# Mutating a minibinder against a Pseudorhodoplanes peptidylprolyl isomerase

A histidine, flanked on its helix by a second histidine and a tyrosine, marked the site on this target, a peptidylprolyl isomerase from Pseudorhodoplanes sp. The 64-residue minibinder faced that helix and nearby loops with its own strands and loops.

Target sequence: MTCSPLQQAIGERPAPVTVNGVAIPRDAIAREAQNHPAAKPIAAWQAAARALVVRELLLQEARRAGIVPQPQTDALGRRETDDEAMMRALVEREVKVPVADLESCRRYYDNNRNRFRDSDGTVQPFDLVAGHVAHYLHARASRTALAQYVARLVAAADIDGIALDAERHRVN

Starting binder: MDDFFISRRIGKRTFYIVPSDILGFRRRFTLWIYEGDKQKVYEVFADSPEEAEEAAKEIDKLLR

Computed backbone of the complex, before any changes:
């Protein structure tokens, strides 16, 4: 038995979500909501809708920029979709973040040593995990830079059916 | 999840499972894999941390 919380709970459907006149399908939002657990079904739906709006903005911009997808295949044979490849290429082009310097990596490691325990419980030395630390810190900085880039796309877009600007105030 | 990685012992190896960076999309993870002082790095496509852990188990089988 599968619960359909919005169909029962409100007696009305949520407003259509559009990005520059392109509708985000309601069933796509419902499927995405499974990745956004929340106390209330409407909150999960809203988080899913926001995520798909960001995805659509990136895809629209990638198409406008003429990006040709070059999907990658992982070590297990799973292949990137064309959309994922386009979004990755756009982000690589538009979001520039310096590599984390050694001092920042060492500082993170020193403050988070317990996160670098091997299976025997021994904290791994910095020299061994420095590449991991650098990658992690670069990913964190990239998320912030991406959020700023997305905010610019949002500011230029015609988005209906969902509010996006409230997330900046709440993430603080 | 967005600001962290997880560690797991899988077989004889230590895996760090690090979300790759697209805002709000949990479709890609980087596996930093250690056996003693040996390191290997793979990317895997996965829709959740749980799927990434299952992918890490499959990678471990390939590394035998």
């Amino acid at each position: 038995m599968t619960c359909s919380p919005l169909q029962q709970a409100i007696g009305e459907r949520p407003a259509p979500v559009t990005v520059n006149g392109v509708a985000i399908p309601r069933d796509a939002i419902a499927r995405e909501a499974q990745n956004h657990p929340a106390a209330k079904p409407i909150a999960a739906w809203q988080a899913a809708a926001r995520a798909l709006v960001v995805r659509e903005l990136l895809l629209q911009e990638a198409r406008r920029a003429g990006i040709v997808p070059q999907p990658q295949t992982d070590a297990l044979g799973r292949r990137e979709t064309d959309d994922e490849a386009m979004m990755r290429a756009l982000v690589e082009r538009e979001v520039k973040v310096p590599v984390a310097d050694l001092e920042s990596c060492r500082r993170y490691y020193d403050n988070n040593r317990n996160r670098f325990r091997d299976s025997d419980g021994t904290v791994q030395p910095f020299d061994l995990v420095a590449g991991h630390v650098a990658h992690y810190l670069h990913a964190r900085a990239s998320r912030t830079a991406l959020a700023q880039y997305v905010a610019r796309l949002v500011a230029a877009a015609d988005i209906d059916g969902i509010a996006l600007d409230a997330e900046r105030h709440r993430v603080n | 999840m967005d600001d962290f990685f997880i560690s797991r012992r899988i077989g004889k190896r230590t895996f760090y499972i690090v979300p790759s960076d697209i805002l709000g999309f949990r479709r890609r993870f980087t596996l930093w894999i250690y056996e003693g002082d040996k390191q290997k790095v793979y990317e895997v496509f996965a829709d959740s941390p749980e799927e990434a852990e299952e992918a890490a188990k499959e990678i471990d089988k390939l590394l035998r």

All structures and binding effects here are computed estimates that only experiments could confirm. Each variant was built on and compared with the template, the best design so far. Mutated residues always belong to the binder.

## 1. Trp32→Ser + Val44→Lys

Trp32, on the third strand, packed against target Gly131, His132 and His135 and hydrogen-bonded to His135. Val44, on the fourth, grazed target Asp74. Binding under this pair was predicted to be severely impaired. The complex could not be modelled reliably, so neither mutation could be singled out, and the starting design remained the template.

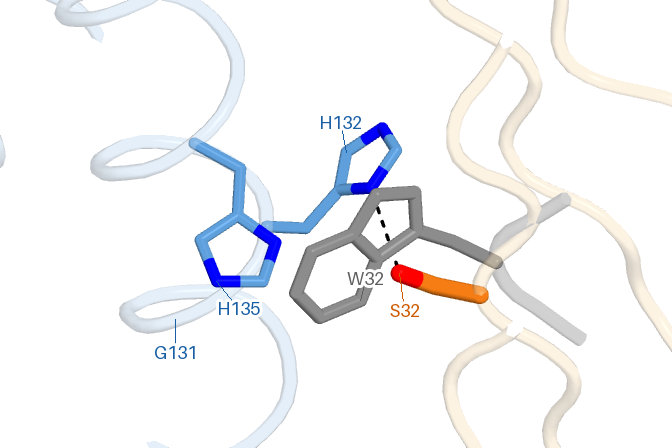
Trp32→Ser beside Gly131, His132 and His135, with the old side chain gray, the new one orange and target residues blue. Dashes in these pictures mark polar contacts in a single prediction; a bond that most other predictions lack is treated as absent in the text.

## 2. Arg9→Lys + Asp21→Met

Arg9, on the first strand, rested on target Ser119, and loop residue Asp21 brushed target Arg143. The variant, modelled in complex, seemed no different as a binder and was not kept. Lysine preserved the Ser119 contact. Methionine packed on Arg143, perhaps offsetting the hydrogen bond that binder Pro19 lost to that residue.

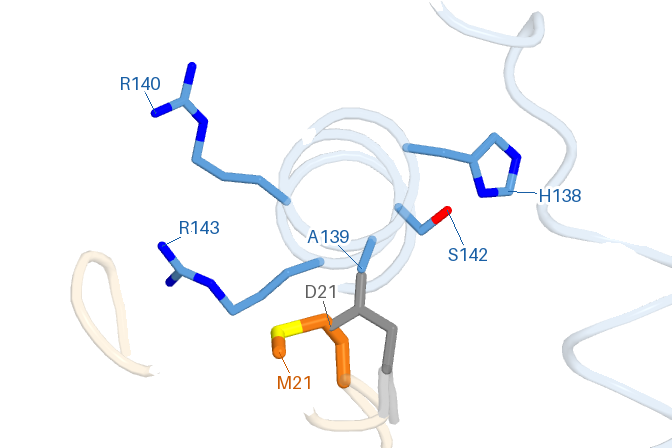
Asp21→Met near target Ala139, Arg140 and Arg143.

## 3. Phe45→His

Phe45, on the fourth strand, lay across target Gln72, Thr73, Asp74, Arg78, Arg79 and Glu80, with backbone hydrogen bonds to Asp74 and Arg78. Histidine was predicted to make the binder less potent than the template. The backbone bonds survived, but packing shrank to Arg78 and Glu80, suggesting that the smaller, polar ring covered this loop poorly.

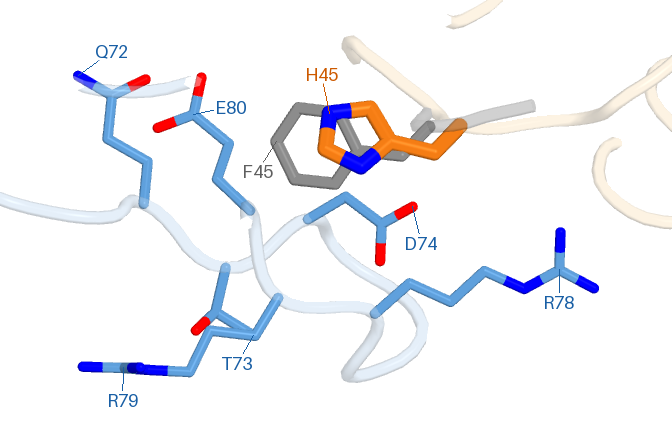
Phe45→His against the target loop from Gln72 to Glu80.

## 4. Tyr16→Phe + Val18→Ser

On the second strand, Tyr16 packed on target Phe116, Gln124 and His132, hydrogen-bonding to Gln124 and the Phe116 backbone, while Val18 touched target His135. Predicted binding was preserved, and the template stayed. Phenylalanine kept the packing without the hydrogen bonds, and serine only skimmed His132. The ring may have sufficed, though a new salt bridge from binder Arg9 to target Asp120 could have compensated.

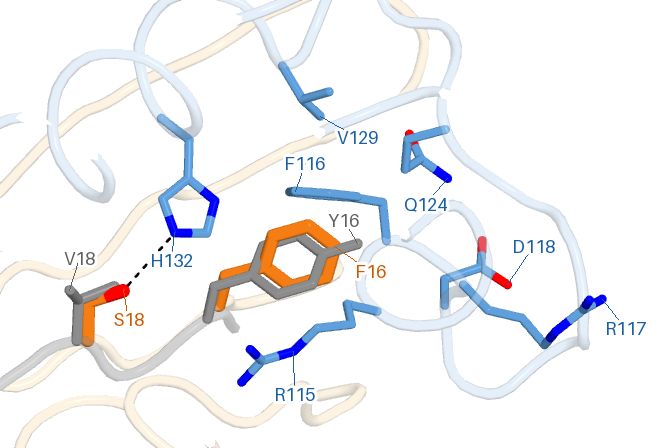
Tyr16→Phe + Val18→Ser near target Phe116, Gln124 and His132.

## 5. Phe45→Asn

This mutation removed the ring spanning the target loop from Gln72 to Glu80. The modelled variant appeared to be a weaker binder. Asparagine hydrogen-bonded to Asp74 and the Arg78 backbone but packed on nothing, so polar contacts apparently could not replace the aromatic surface.

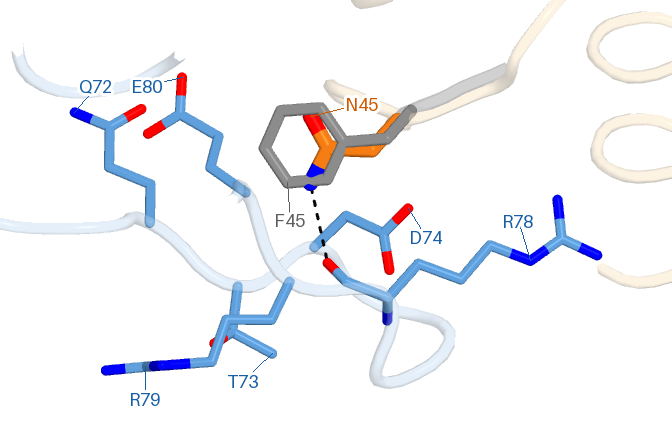
Phe45→Asn near target Asp74, Arg78 and Glu80.

## 6. Phe5→Tyr + Trp32→Phe

Loop residue Phe5 nestled among target Arg115, Phe116, His132 and Tyr136, its backbone bonded to Arg115. Trp32 covered target Gly131, His132 and His135. Together the mutations lowered predicted potency. Tyrosine bonded to the Arg115 backbone but lost the packing, while Phe32 kept its packing without the His135 hydrogen bond. Either loss could have been responsible.

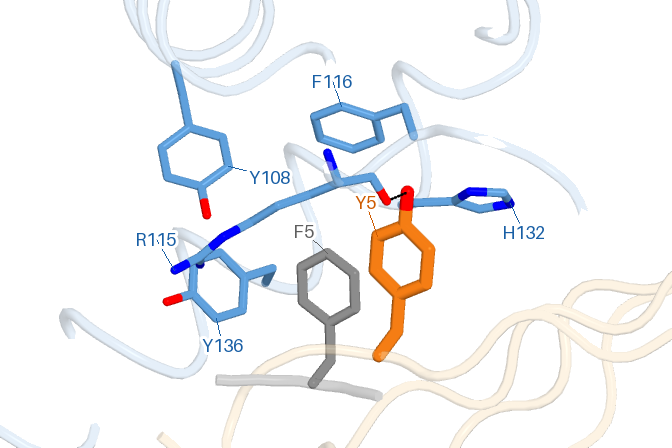
Phe5→Tyr among target Arg115, Phe116, His132 and Tyr136.

## 7. Phe4→Leu

Phe4, in the N-terminal loop, made a backbone hydrogen bond to target Tyr136. Computed binding with leucine was about the same, and the template was unchanged. Packing on target Tyr136 and Arg140 replaced that bond, suggesting that no ring was needed here.

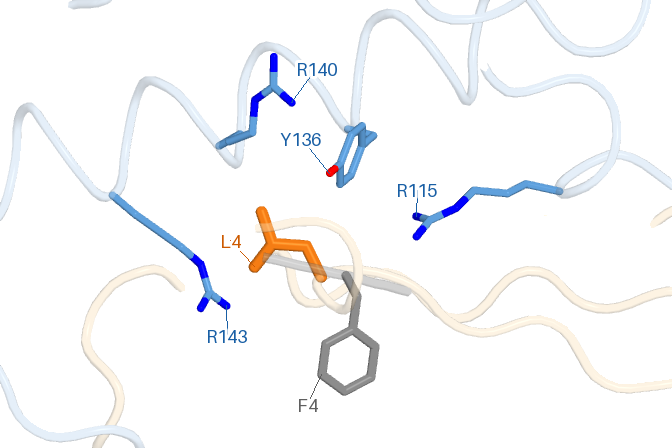
Phe4→Leu beside target Tyr136 and Arg140.

## 8. Phe45→Glu

Here an acid replaced the ring lying over target Arg78, Glu80 and their loop neighbours. In the model, this variant looked a weaker binder. Glutamate retained the backbone bonds but packed only on Arg78 and sat near target Glu80 and Glu84. Repulsion probably added to the loss of coverage shared with histidine and asparagine.

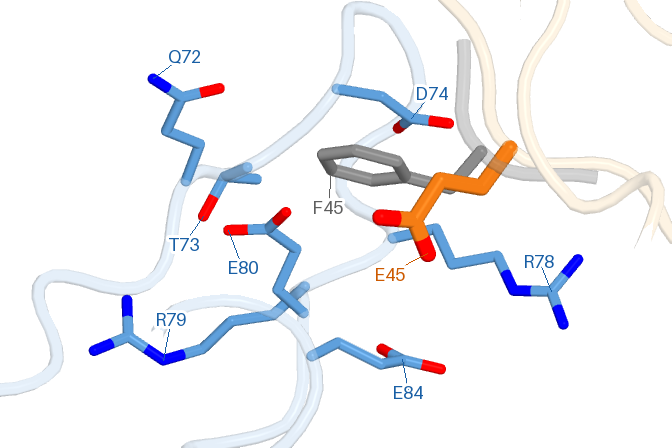
Phe45→Glu near target Arg78, Glu80 and Glu84.

## 9. Phe4→Gly + Phe5→Leu

Phe4 bonded through its backbone to target Tyr136, and Phe5 filled the adjoining pocket. The pair was expected to render the binder less potent. Glycine merely grazed target Arg115, and leucine packed on target Phe116, His132 and Tyr136 but lost Arg115. A less complete fit or a looser loop might explain the decline.

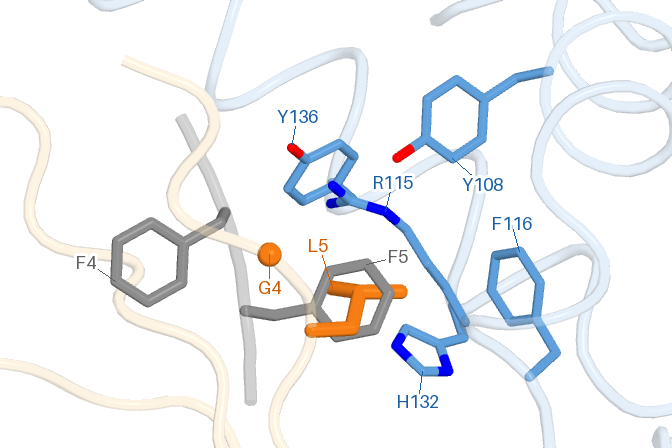
Phe4→Gly + Phe5→Leu near target Arg115, Phe116, His132 and Tyr136.

## 10. Arg28→Leu + Asp37→Asn

Arg28, on the third strand, hydrogen-bonded to target Gln72 and formed a salt bridge with Glu80, but lay near the like-charged Arg88. Loop residue Asp37 skimmed target Leu128. Binding was predicted to hold level, and neither mutation was kept. Leucine found no lasting partner, and asparagine still skimmed Leu128. The arginine's attractions and repulsion may have roughly cancelled.

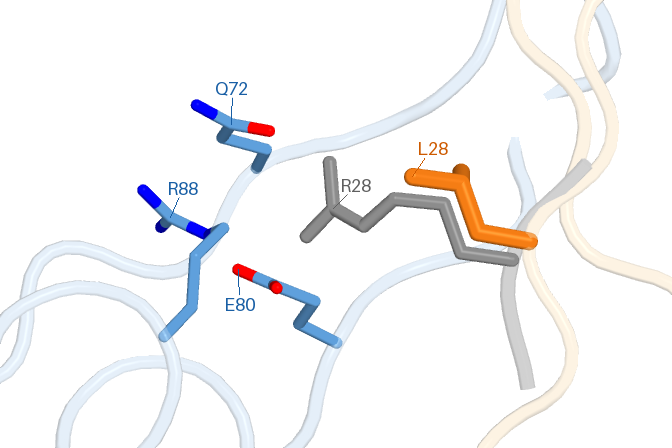
Arg28→Leu near target Gln72, Glu80 and Arg88.

## 11. Trp32→Asn

The indole lying on target Gly131, His132 and His135 was now replaced alone. The modelled complex pointed to a weaker binder. Asparagine hydrogen-bonded to both histidines but packed only on His132, implying that the breadth of tryptophan mattered more than added polar bonding.

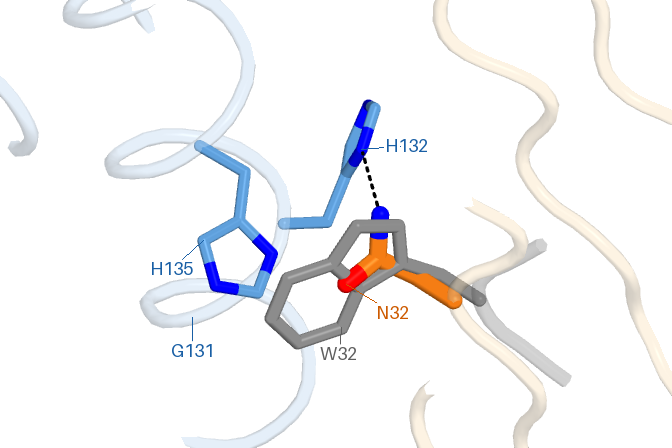
Trp32→Asn beside target Gly131, His132 and His135.

## 12. Asp3→Leu + Trp32→Asn

Loop residue Asp3 made a backbone hydrogen bond to target Tyr136, and Trp32 covered the target's histidine pair. These mutations reduced predicted potency relative to the template. Leucine packed on target Arg115 and Tyr136, while asparagine touched His132 and bonded to His135. Since Trp32→Asn was unfavorable alone, it could account for the result.

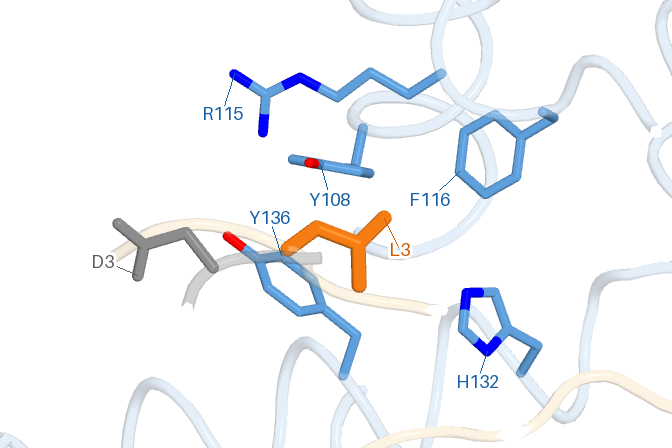
Asp3→Leu near target Arg115 and Tyr136, with the old binder laid onto the new pose.

## 13. Val44→Ala

Val44 had only marginal contact with target Asp74. Predicted binding under this mutation was severely impaired. Alanine grazed Asp74 similarly, so local contacts offered no explanation, but distant contacts with target Arg55, Leu128 and Tyr136 disappeared. Valine favors strands and may have supported the binder's fold, which would also fit the first variant.

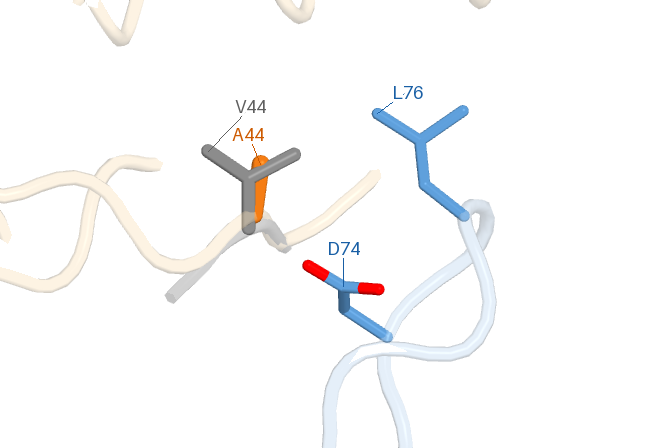
Val44→Ala near target Asp74 and Leu76.

## 14. Leu23→Met

Loop residue Leu23 packed on target Leu146 and Ala147. The modelled variant seemed an equivalent binder and was not adopted. Methionine settled on target Arg88 instead, hinting that this loop could rest in more than one place.

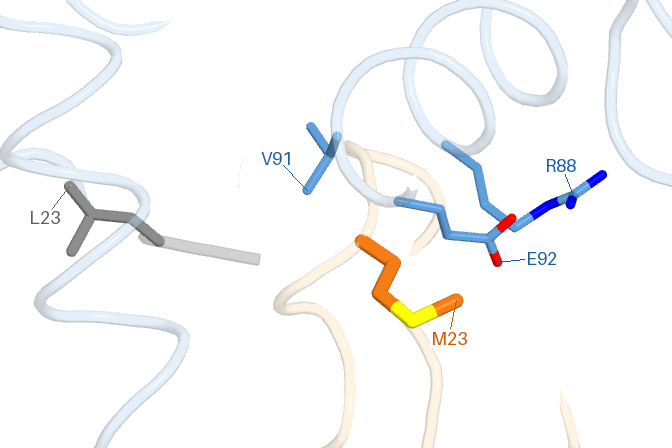
Leu23→Met near target Arg88, Val91 and Glu92, with the old binder laid onto the new pose.

## 15. Ser20→Asp

Ser20, in the loop after the second strand, made only glancing contact with target Arg143. Aspartate was predicted to make the binder more potent, and this variant became the template. Asp20 hydrogen-bonded to target His135, a plausible source of the gain because a carboxylate readily accepts a bond from histidine. Binder Arg26 also gained a salt bridge to target Glu84, although that had appeared without benefit under Phe4→Leu.

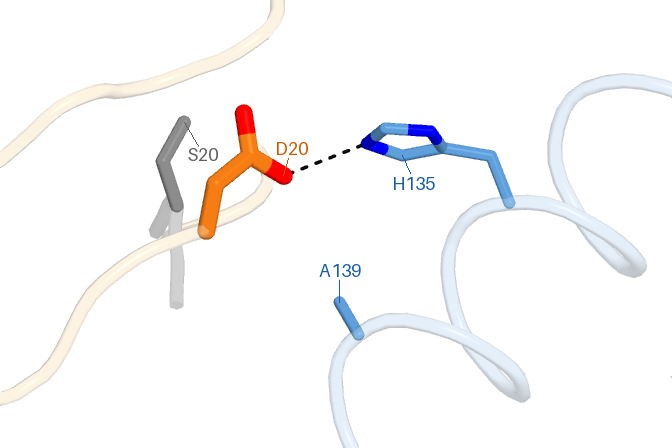
Ser20→Asp beside target His135 and Ala139.

## 16. Leu23→Phe + Glu58→Gln

In the new template, Leu23 touched target Leu58 and Leu146, while the binder's helical Glu58 rested on target Leu76. Computed binding was preserved, and the pair was not carried forward. Phenylalanine kept only Leu146, and glutamine still met Leu76, a contact that apparently needed no charge.

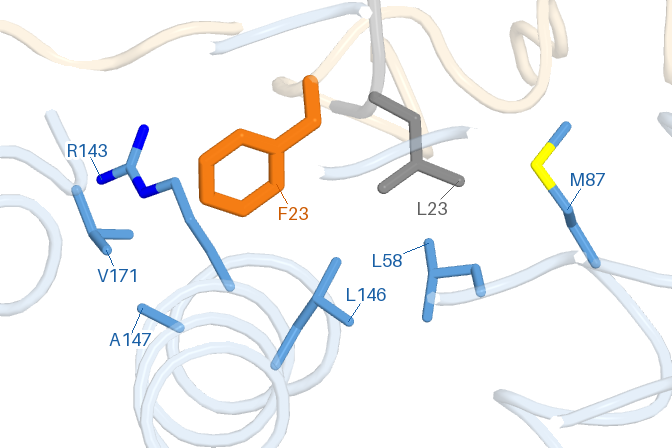
Leu23→Phe near target Leu58, Leu146 and Ala147.

## 17. Phe5→Gln + Thr30→Pro

Phe5 packed among target Tyr108, Arg115, Phe116, His132 and Tyr136. Thr30, on the third strand, touched and hydrogen-bonded to target His135. Modelled in complex, the variant seemed a far weaker binder. Glutamine bonded to His132 and the Arg115 backbone but packed only on His132, and proline touched His135 without bonding. An underfilled pocket, a strand distorted by proline, or both could have been the cause.

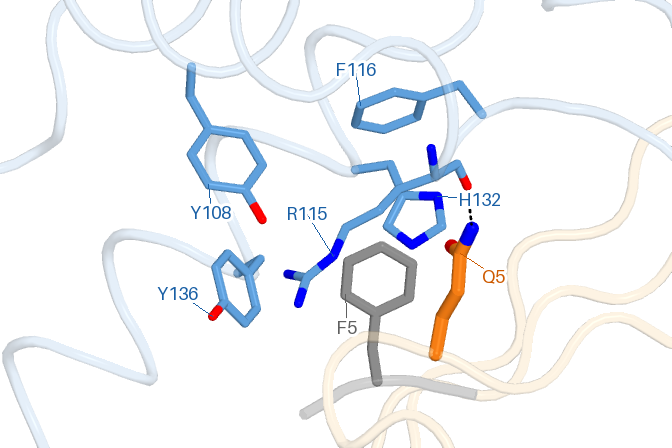
Phe5→Gln among target Tyr108, Arg115, Phe116, His132 and Tyr136.

## 18. Asp3→Leu + Glu43→Gly

Asp3 bonded through its backbone to target Tyr136 and packed on Arg140. Glu43, on the fourth strand, brushed target Asp74 and Ala75. The pair was predicted to lower potency. Leucine scarcely reached Tyr136, and glycine still brushed the same residues. Lost contacts at position 3 or a more flexible strand might have contributed.

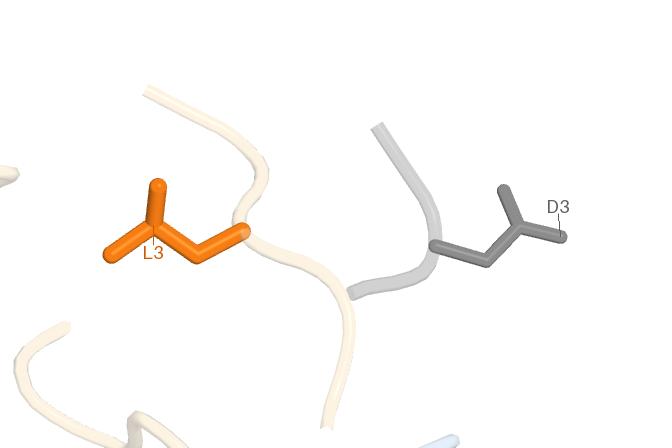
Asp3→Leu with the old binder laid onto the new pose and no target residue close enough to draw.

## 19. Phe4→Gly + Arg9→His

Phe4 made its backbone bond to target Tyr136, while Arg9 packed on target Ser119 and bonded to its backbone. Predicted binding improved, and both mutations were kept. Glycine only grazed Tyr136, histidine packed on target Asp118 and Ser119, and binder Trp32 regained its hydrogen bond to target His135. Neither mutation was tested alone, so credit could not be assigned. The result did cast suspicion on Phe5→Leu in variant 9, which also carried Gly4.

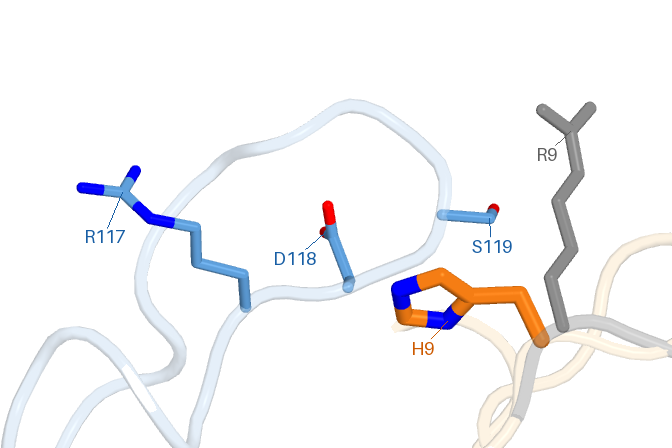
Arg9→His beside target Arg117, Asp118 and Ser119.

## The best design and the target's preferences

The best design carried Phe4→Gly + Arg9→His + Ser20→Asp. It was predicted to bind far better than the start, with a confidently modelled interface.

Final binder: MDDGFISRHIGKRTFYIVPDDILGFRRRFTLWIYEGDKQKVYEVFADSPEEAEEAAKEIDKLLR

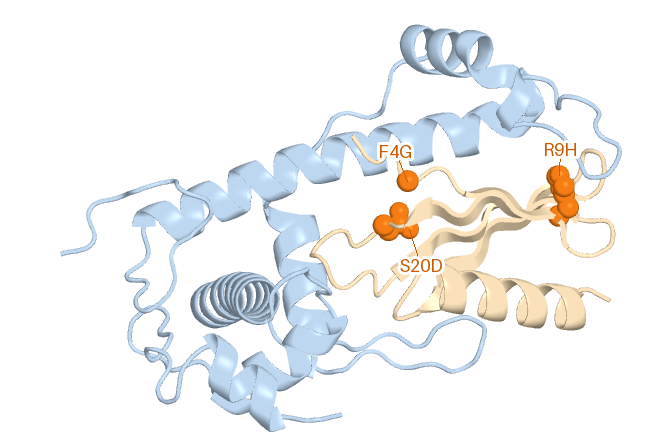
The final complex, with the target pale blue, the binder pale orange and side chains differing from the start as orange spheres.

The predictions favored broad aromatic side chains at three binder positions: Phe45 across the target loop from Gln72 to Glu80, Trp32 over target Gly131, His132 and His135, and Phe5 among target Arg115, Phe116, His132 and Tyr136. The case for Phe5 rested on paired mutations only. They also favored a hydrogen-bond acceptor, Asp20, facing target His135, and Gly4 together with His9, the latter against target Asp118 and Ser119.

Binder positions 4 and 23 tolerated other hydrophobic residues, and position 16 kept its packing with either tyrosine or phenylalanine. The predictions argued against trading the main aromatic rings for smaller polar groups, even ones that formed hydrogen bonds, and against an acid at position 45 near target Glu80 and Glu84. They also favored keeping valine at position 44, despite its minimal contact with the target.